The starting design is a 77-residue helical minibinder that lays its third and fourth helices against the BACK domain of zebrafish Kelch-like protein 41b.

Target sequence: CLAVFRLGLVLSVPRLAIAARDFIADRFETVSSEEEFLQLAPHELLALIGGDMLNVEKEEVVFESVMKWVRNDKANRVKSLAEAFDCIRFRLLPEKYFREKVE

Starting design: SRETIRQLEELLEEAKRAPLSEIDRLIERYYRIVEDSGDIRLRVIARIIEPLFEGISAENQRIVLEALISLDIRVLN

Predicted complex (target, then binder):
């Protein structure tokens, strides 16, 4: 589904990109663990996580996905960090996540 | 804590204007602020982000530091 999402962006076919993004939003945890996720260009990542349609049970999954993506190519991707964090504003990181992470 | 937010806001402004030669000192100060805060959320965020500082230019380190401080302030608010 990432391939379809990216194809919609490359070909400037918004209906295709939006439909694929909505499908991914329901399955974000699985999709964000795929190898192709690490190959997303910055604008593709931001388009994927910046929609209000992400349906993740734990907002920390988005945060961890961004970190994994940035670590994969730090030199080129740290410039996107602030914009990516802005996409997590309302979904950021409940206190219980941090307690579980420490233990 | 309002004191931690004030310290982070001061550090953010200093990071934006400091010469690149000073960025590593500001990163160290960031970690002291996080440690002194006692806030578990900030400690975990700082730990997760820490590896990003390795192997990148001082200019990119400033970018990471600014993003990190800004995130912390939002978490505390």
């Amino acid at each position: 589904c990432l391939a379809v999402f990216r194809l919609g962006l490359v070909l400037s076919v918004p209906r295709l990109a939006i439909a694929a993004r909505d499908f991914i939003a329901d399955r974000f945890e699985t999709v964000s663990s795929e190898e192709e996720f690490l190959q997303l260009a910055p604008h593709e990542l931001l388009a994927l996580i910046g929609g209000d349609m992400l349906n993740v049970e734990k907002e920390e999954v988005v945060f961890e996905s961004v970190m994994k993506w940035v670590r994969n190519d730090k030199a080129n991707r740290v410039k996107s960090l602030a914009e990516a964090f802005d996409c997590i504003r309302f979904r950021l990181l409940p206190e219980k996540y941090f307690r579980e992470k420490v233990e | 804590s309002r004191e931690t937010i004030r310290q982070l806001e001061e550090l953010l402004e200093e990071a934006k204007r400091a010469p690149l030669s000073e960025i590593d000192r500001l990163i160290e100060r960031y970690y002291r602020i996080v440690e002194d805060s006692g806030d578990i959320r900030l400690r975990v965020i700082a730990r997760i982000i820490e590896p990003l500082f390795e192997g990148i230019s001082a200019e990119n380190q400033r970018i990471v530091l600014e993003a990190l401080i800004s995130l912390d302030i939002r978490v505390l608010n």

The binder's helix 3 runs from Ile40, beside the target's Phe98 and Val102, to Leu52, nestled among the target's Met67, Val70 and Leu81. A loop passes the target's Lys74, and helix 4 covers the target from Val78 to Asp86. All structures and changes in binding described here are computed, and none has been checked by experiment. Each round makes one or more swaps in the binder and compares the result with the running best, initially the starting design.

Does Ile63Asp outperform the running best?

Prediction: No, the two are on par. In helix 4, isoleucine rests against the target's Lys79, whereas aspartate only grazes that lysine and the neighbouring Val78. The opposite charges form no salt bridge, and the original contact seems dispensable. The starting design stays.

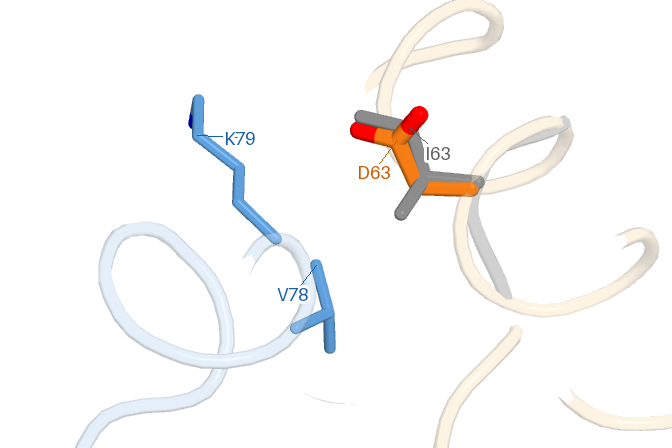
Ile63Asp, with the old side chain in gray, the new one in orange and the target's Val78 and Lys79 in blue. Only one of the repeated predictions is pictured each time, with dashes for its possible hydrogen bonds; the description keeps to bonds found in a majority of the models.

Is Leu71Ala expected to keep, gain or lose binding?

Prediction: It is likely to keep it, and is not adopted. Leucine in helix 4 contacts the target's Phe85, while alanine meets both Phe85 and Phe90. A small side chain may let these rings settle closer, making up for the lost bulk.

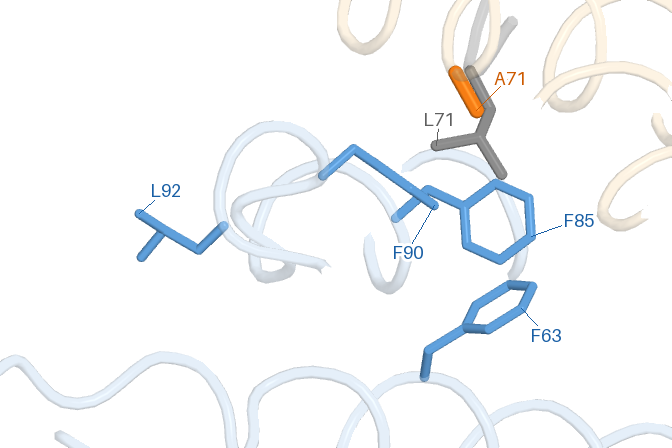
Leu71Ala beside the target's Phe63, Phe85, Phe90 and Leu92.

How does Arg41Leu affect the bound state?

Prediction: Its stability is essentially unaltered, so arginine stays. Both residues lean from helix 3 onto the target's Phe98, suggesting that arginine contributes its hydrocarbon stem here more than its charge.

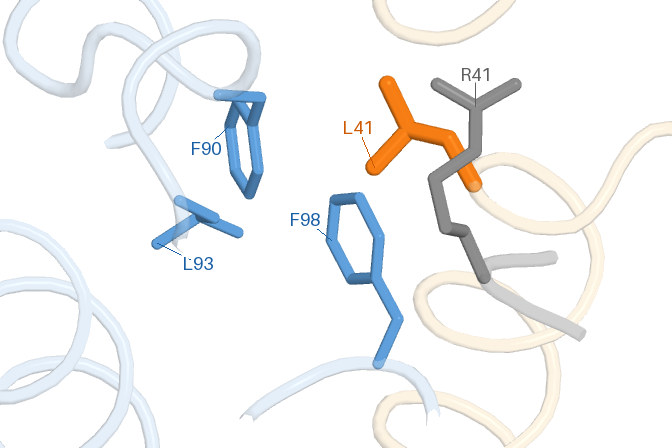
Arg41Leu near the target's Phe90, Leu93 and Phe98.

If only improvements are worth keeping, does Arg43Tyr/Arg47Lys/Ile49Val qualify?

Prediction: It qualifies, with a slight rise in modelled binding, and becomes the running best. All three swaps lie in helix 3. Tyr43 reaches the target's Val102, where arginine had no steady partner. Lys47 gives up a faint touch on the target's Lys101, and Val49 keeps the target's Met67 but loses Phe85. The tyrosine's new nonpolar contact is a plausible cause, though no swap is tested alone.

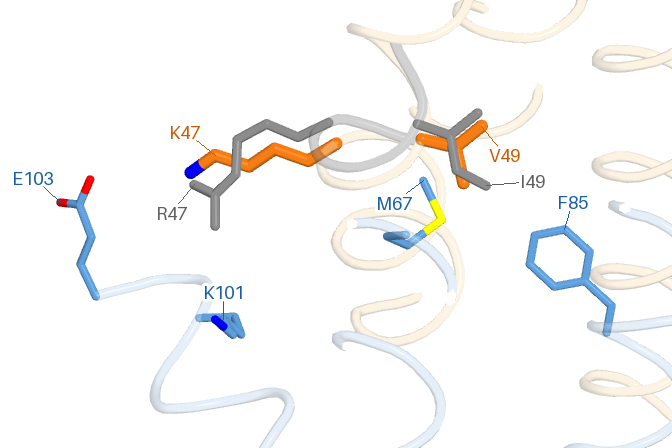
Ile49Val and Arg47Lys with the target's Met67, Phe85, Lys101 and Glu103.

Will the target be bound less tightly after Ser70Gln?

Prediction: No, about equally tightly, and the swap is dropped. Serine in helix 4 has no lasting contact with the target, and the longer glutamine merely brushes the target's Ala82, probably burying too little surface to matter.

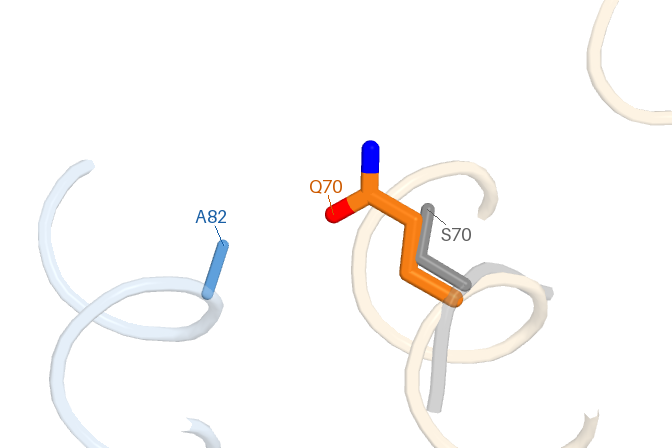
Ser70Gln next to the target's Ala82.

Is it fair to say that Leu20Gly beats the running best?

Prediction: No, it performs about the same, and leucine stays. Position 20 is in helix 2, where neither residue engages the target. The salt bridge from the binder's Arg74 to the target's Asp86 disappears, at no evident cost.

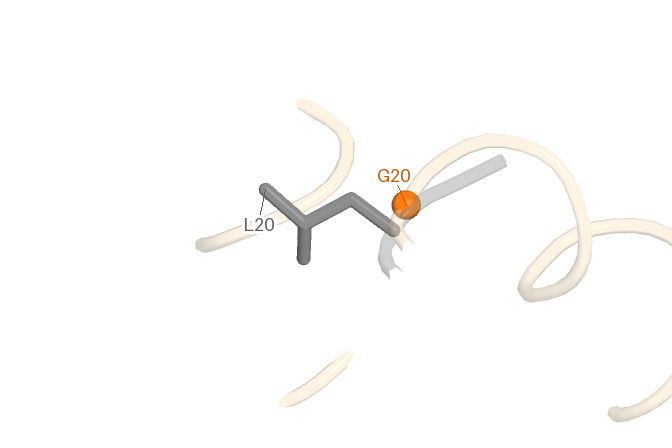
Leu20Gly, with no target residue near enough to draw.

Should we expect Ala67Trp to keep, gain or lose binding?

Prediction: It is likely to lose a great deal, so alanine stays. Alanine in helix 4 fits against the target's Leu81, Ala82 and Phe85. Tryptophan loses Ala82 from that set, and the binder's Ile45, Val49 and Leu52 lose the target's Phe90, Met67 and Leu81, respectively. The large ring probably acts as a wedge in a snug spot.

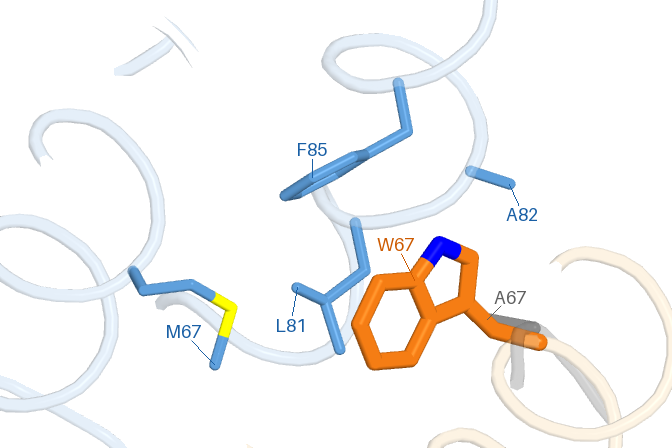
Ala67Trp among the target's Met67, Leu81, Ala82 and Phe85.

What does Thr4Val/Ile48Asp/Val49Ile do to the bound state?

Prediction: It is about as stable as before, and the swaps are set aside. Position 4, in helix 1, stays off the interface. Asp48 trades nonpolar contact with the target's Phe63 and Met67 for a backbone hydrogen bond to the target's Arg71, while Ile49 regains the target's Phe85. Gains and losses may cancel.

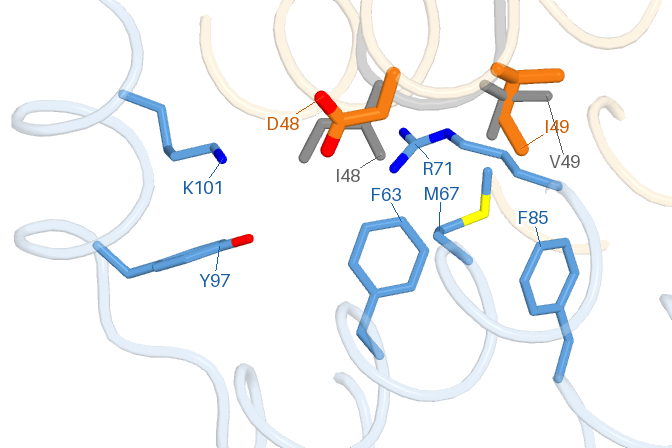
Ile48Asp and Val49Ile with target residues including Phe63, Met67, Arg71 and Phe85.

On a budget that covers only better binders, does Glu3Phe/Glu54Asp make the cut?

Prediction: It does; computed binding goes up slightly, and both swaps carry forward. Position 3 in helix 1 has no steady target contact before or after. In the loop, Asp54 makes the same backbone hydrogen bond to the target's Lys74 as glutamate. The contacts do not explain the gain.

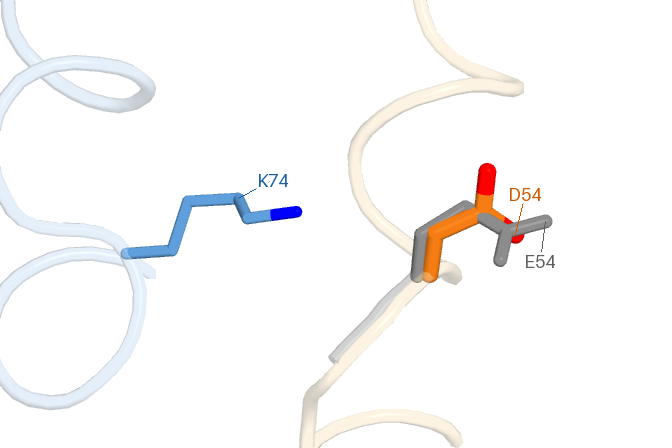
Glu54Asp beside the target's Lys74.

Does Ile40Arg/Val49Ile loosen the hold on the target?

Prediction: No, the hold is about equal, and neither swap is kept. Ile40 lies against the target's Phe98, Arg99 and Val102. Arginine still touches Phe98, hydrogen bonds to the target's backbone at Phe98 and Arg99, and forms a salt bridge with its Glu103. Ile49 again reaches the target's Phe85. The new polar bonds may only repay the cost of pulling those groups out of water.

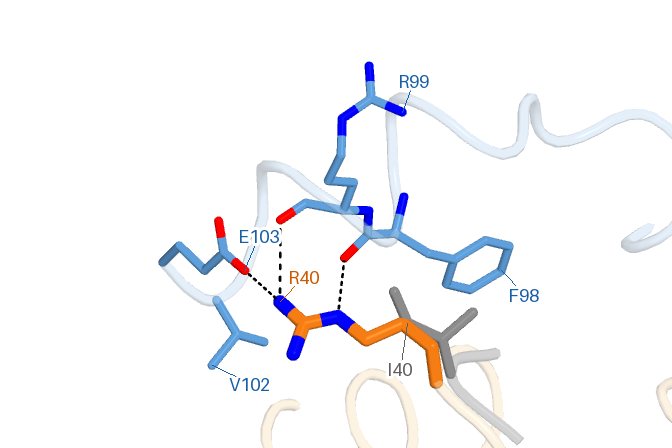
Ile40Arg with the target's Phe98, Arg99, Val102 and Glu103.

Does Tyr43Met/Pro51Tyr do better than the running best?

Prediction: No, it underperforms and is discarded. Met43 loses the tyrosine's contact with the target's Val102. Near the end of helix 3, Tyr51 retains proline's backbone hydrogen bond to the target's Lys74 and touches the target's Arg71, which the binder's Leu52 now misses. Either change could be responsible.

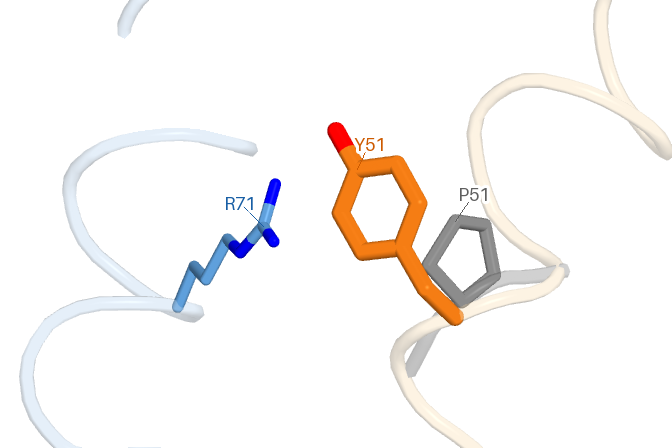
Pro51Tyr next to the target's Arg71.

Is binding likely to be kept, gained or lost with Leu71Tyr?

Prediction: Lost, by a wide margin, so the running best stands. Tyrosine keeps leucine's contacts with the target's Phe85 and Phe90 and adds Phe63. However, the binder's Ile40, Leu52 and Ile56 part from the target's Arg99, Leu81 and Lys74, respectively. Since alanine and leucine are both tolerated, the bigger ring or its hydroxyl probably disturbs how the binder sits.

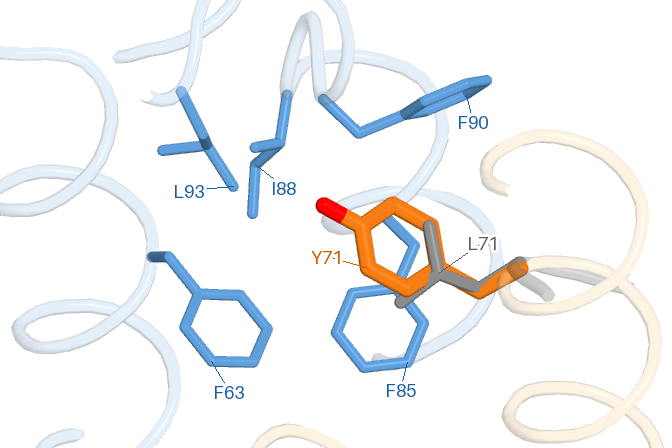
Leu71Tyr among the target's Phe63, Phe85, Ile88, Phe90 and Leu93.

How would you describe the effect of Ile48Glu on the bound state?

Prediction: Its stability is about unchanged, and isoleucine stays. Glutamate still touches the target's Phe63 but exchanges contact with Met67 for a salt bridge to the target's Lys101. Together with the earlier aspartate variant, this suggests a border position that accepts either a nonpolar or an acidic side chain.

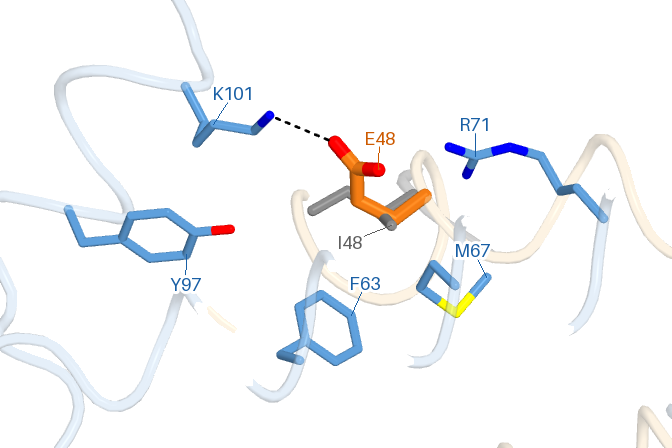
Ile48Glu with the target's Phe63, Met67, Arg71, Tyr97 and Lys101.

If only gains count, does Leu71Ala qualify on the present running best?

Prediction: It qualifies; predicted binding rises slightly, and Ala71 is adopted. Both residues contact the target's Phe85 and Phe90, and the binder's Arg74 loses a hydrogen bond to the backbone of the target's Ile88, so the contacts offer no clear reason. The same swap is neutral in the starting design, so its small benefit may depend on the surrounding sequence.

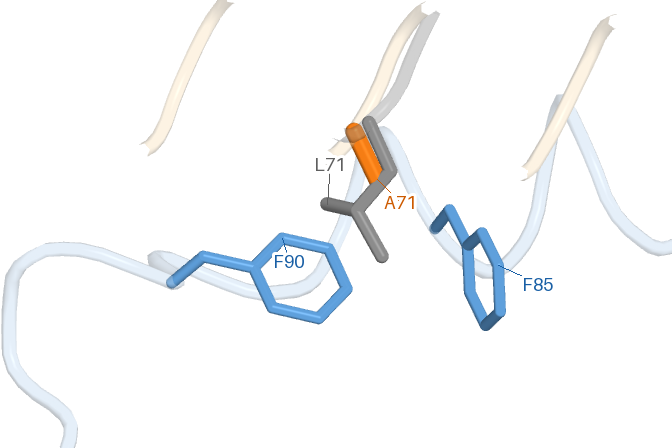
Leu71Ala against the target's Phe85 and Phe90.

Will the target be held less tightly after Asp54Tyr/Asn60Trp?

Prediction: Yes, far less tightly, and the pair is dropped. Tyr54 preserves the backbone hydrogen bond to the target's Lys74. In helix 4, Trp60 keeps asparagine's contact with the target's Val78 and also leans on Lys79. Meanwhile the binder's Ile40, Tyr43 and Ile45 lose the target's Phe98, Val102 and Phe90, respectively. Bulk at one end may tip the other end away, though neither swap can be singled out.

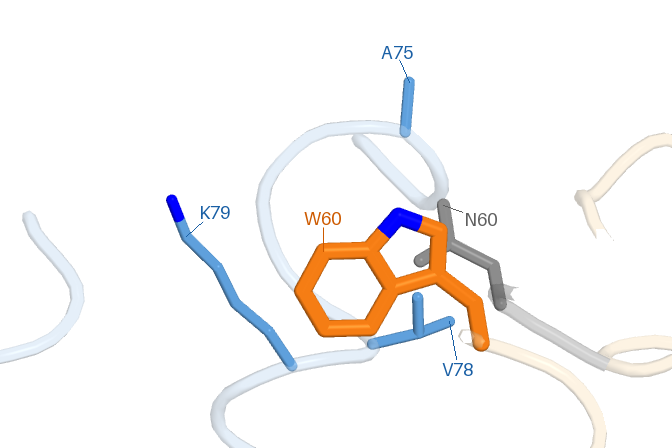
Asn60Trp near the target's Ala75, Val78 and Lys79.

Can Glu50Arg be said to outperform the running best?

Prediction: Yes, slightly, and it carries forward. Neither residue at this helix 3 position touches the target steadily. Nearby, the binder's Val44 gains contact with the target's Val102, and the binder's Lys47 hydrogen bonds to that valine's backbone. The effect looks indirect: reversing the charge may nudge the lysine toward the target.

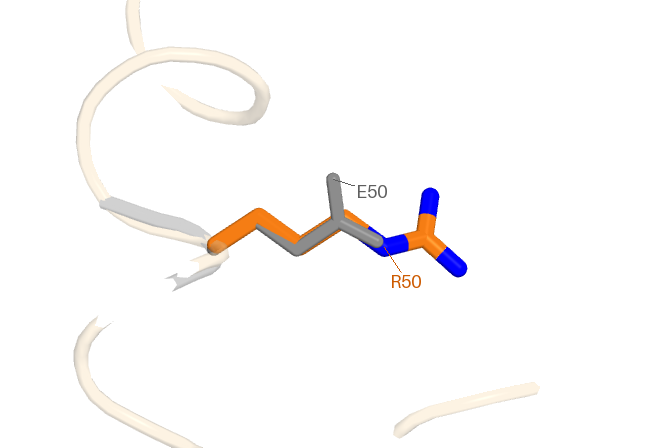
Glu50Arg, with no target residue close enough to show.

Would you expect Lys47Trp to keep, gain or lose binding?

Prediction: It is likely to lose heavily, so lysine stays. Lysine donates hydrogen bonds to the target's backbone at Lys101 and Val102, a job that suits its flexible, charged tip. With tryptophan, the binder cannot be placed reliably on the target, so blaming the loss of those bonds remains a guess.

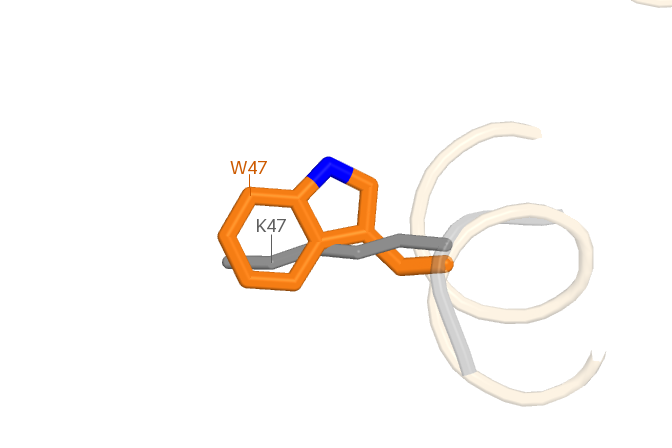
Lys47Trp, with the old binder laid onto the new pose and no target residue near enough to draw.

The best design overall carries Glu3Phe/Arg43Tyr/Arg47Lys/Ile49Val/Glu50Arg/Glu54Asp/Leu71Ala. Each accepted step is slight, yet together they give a design predicted to bind far better than the start, with a confidently modelled interface.

Final design: SRFTIRQLEELLEEAKRAPLSEIDRLIERYYRIVEDSGDIRLYVIAKIVRPLFDGISAENQRIVLEALISADIRVLN

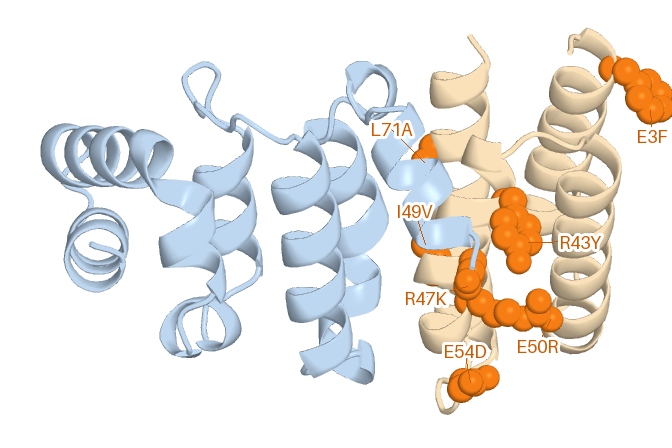
The final complex, with the target in pale blue, the binder in pale orange and side chains that differ from the start as orange spheres.

For this target, the predictions favor a close-fitting, mostly nonpolar face. On the binder's helix 3, Ile40, Arg41, Tyr43 and Val44 cover the target's patch around Phe98 and Val102, Ile45 meets its Phe90, and Ile48, Val49 and Leu52 gather around its Met67. On helix 4, Val64 sits against the target's Val78 and Leu81, and small side chains are favored at binder positions 67 and 71, facing the target's Leu81, Ala82, Phe85 and Phe90.

Polar contacts frame that face. The binder's Lys47 reaches the target's backbone, perhaps helped by Arg50, while the backbone at binder positions 51 and 54 holds the target's Lys74. The binder's Asn60 and Arg74 pair with the target's Lys79 and Asp86. Binder positions 40, 41, 48, 63 and 70 tolerate the swaps tried, but extra salt bridges bring no predicted gain.

The main thing to avoid is misplaced aromatic bulk: tryptophan at binder position 47 or 67, tyrosine at 71, and the Asp54Tyr/Asn60Trp pair, with Tyr43Met/Pro51Tyr a milder setback. In these models, a large ring that adds a contact nearby often comes with losses across the rest of the interface.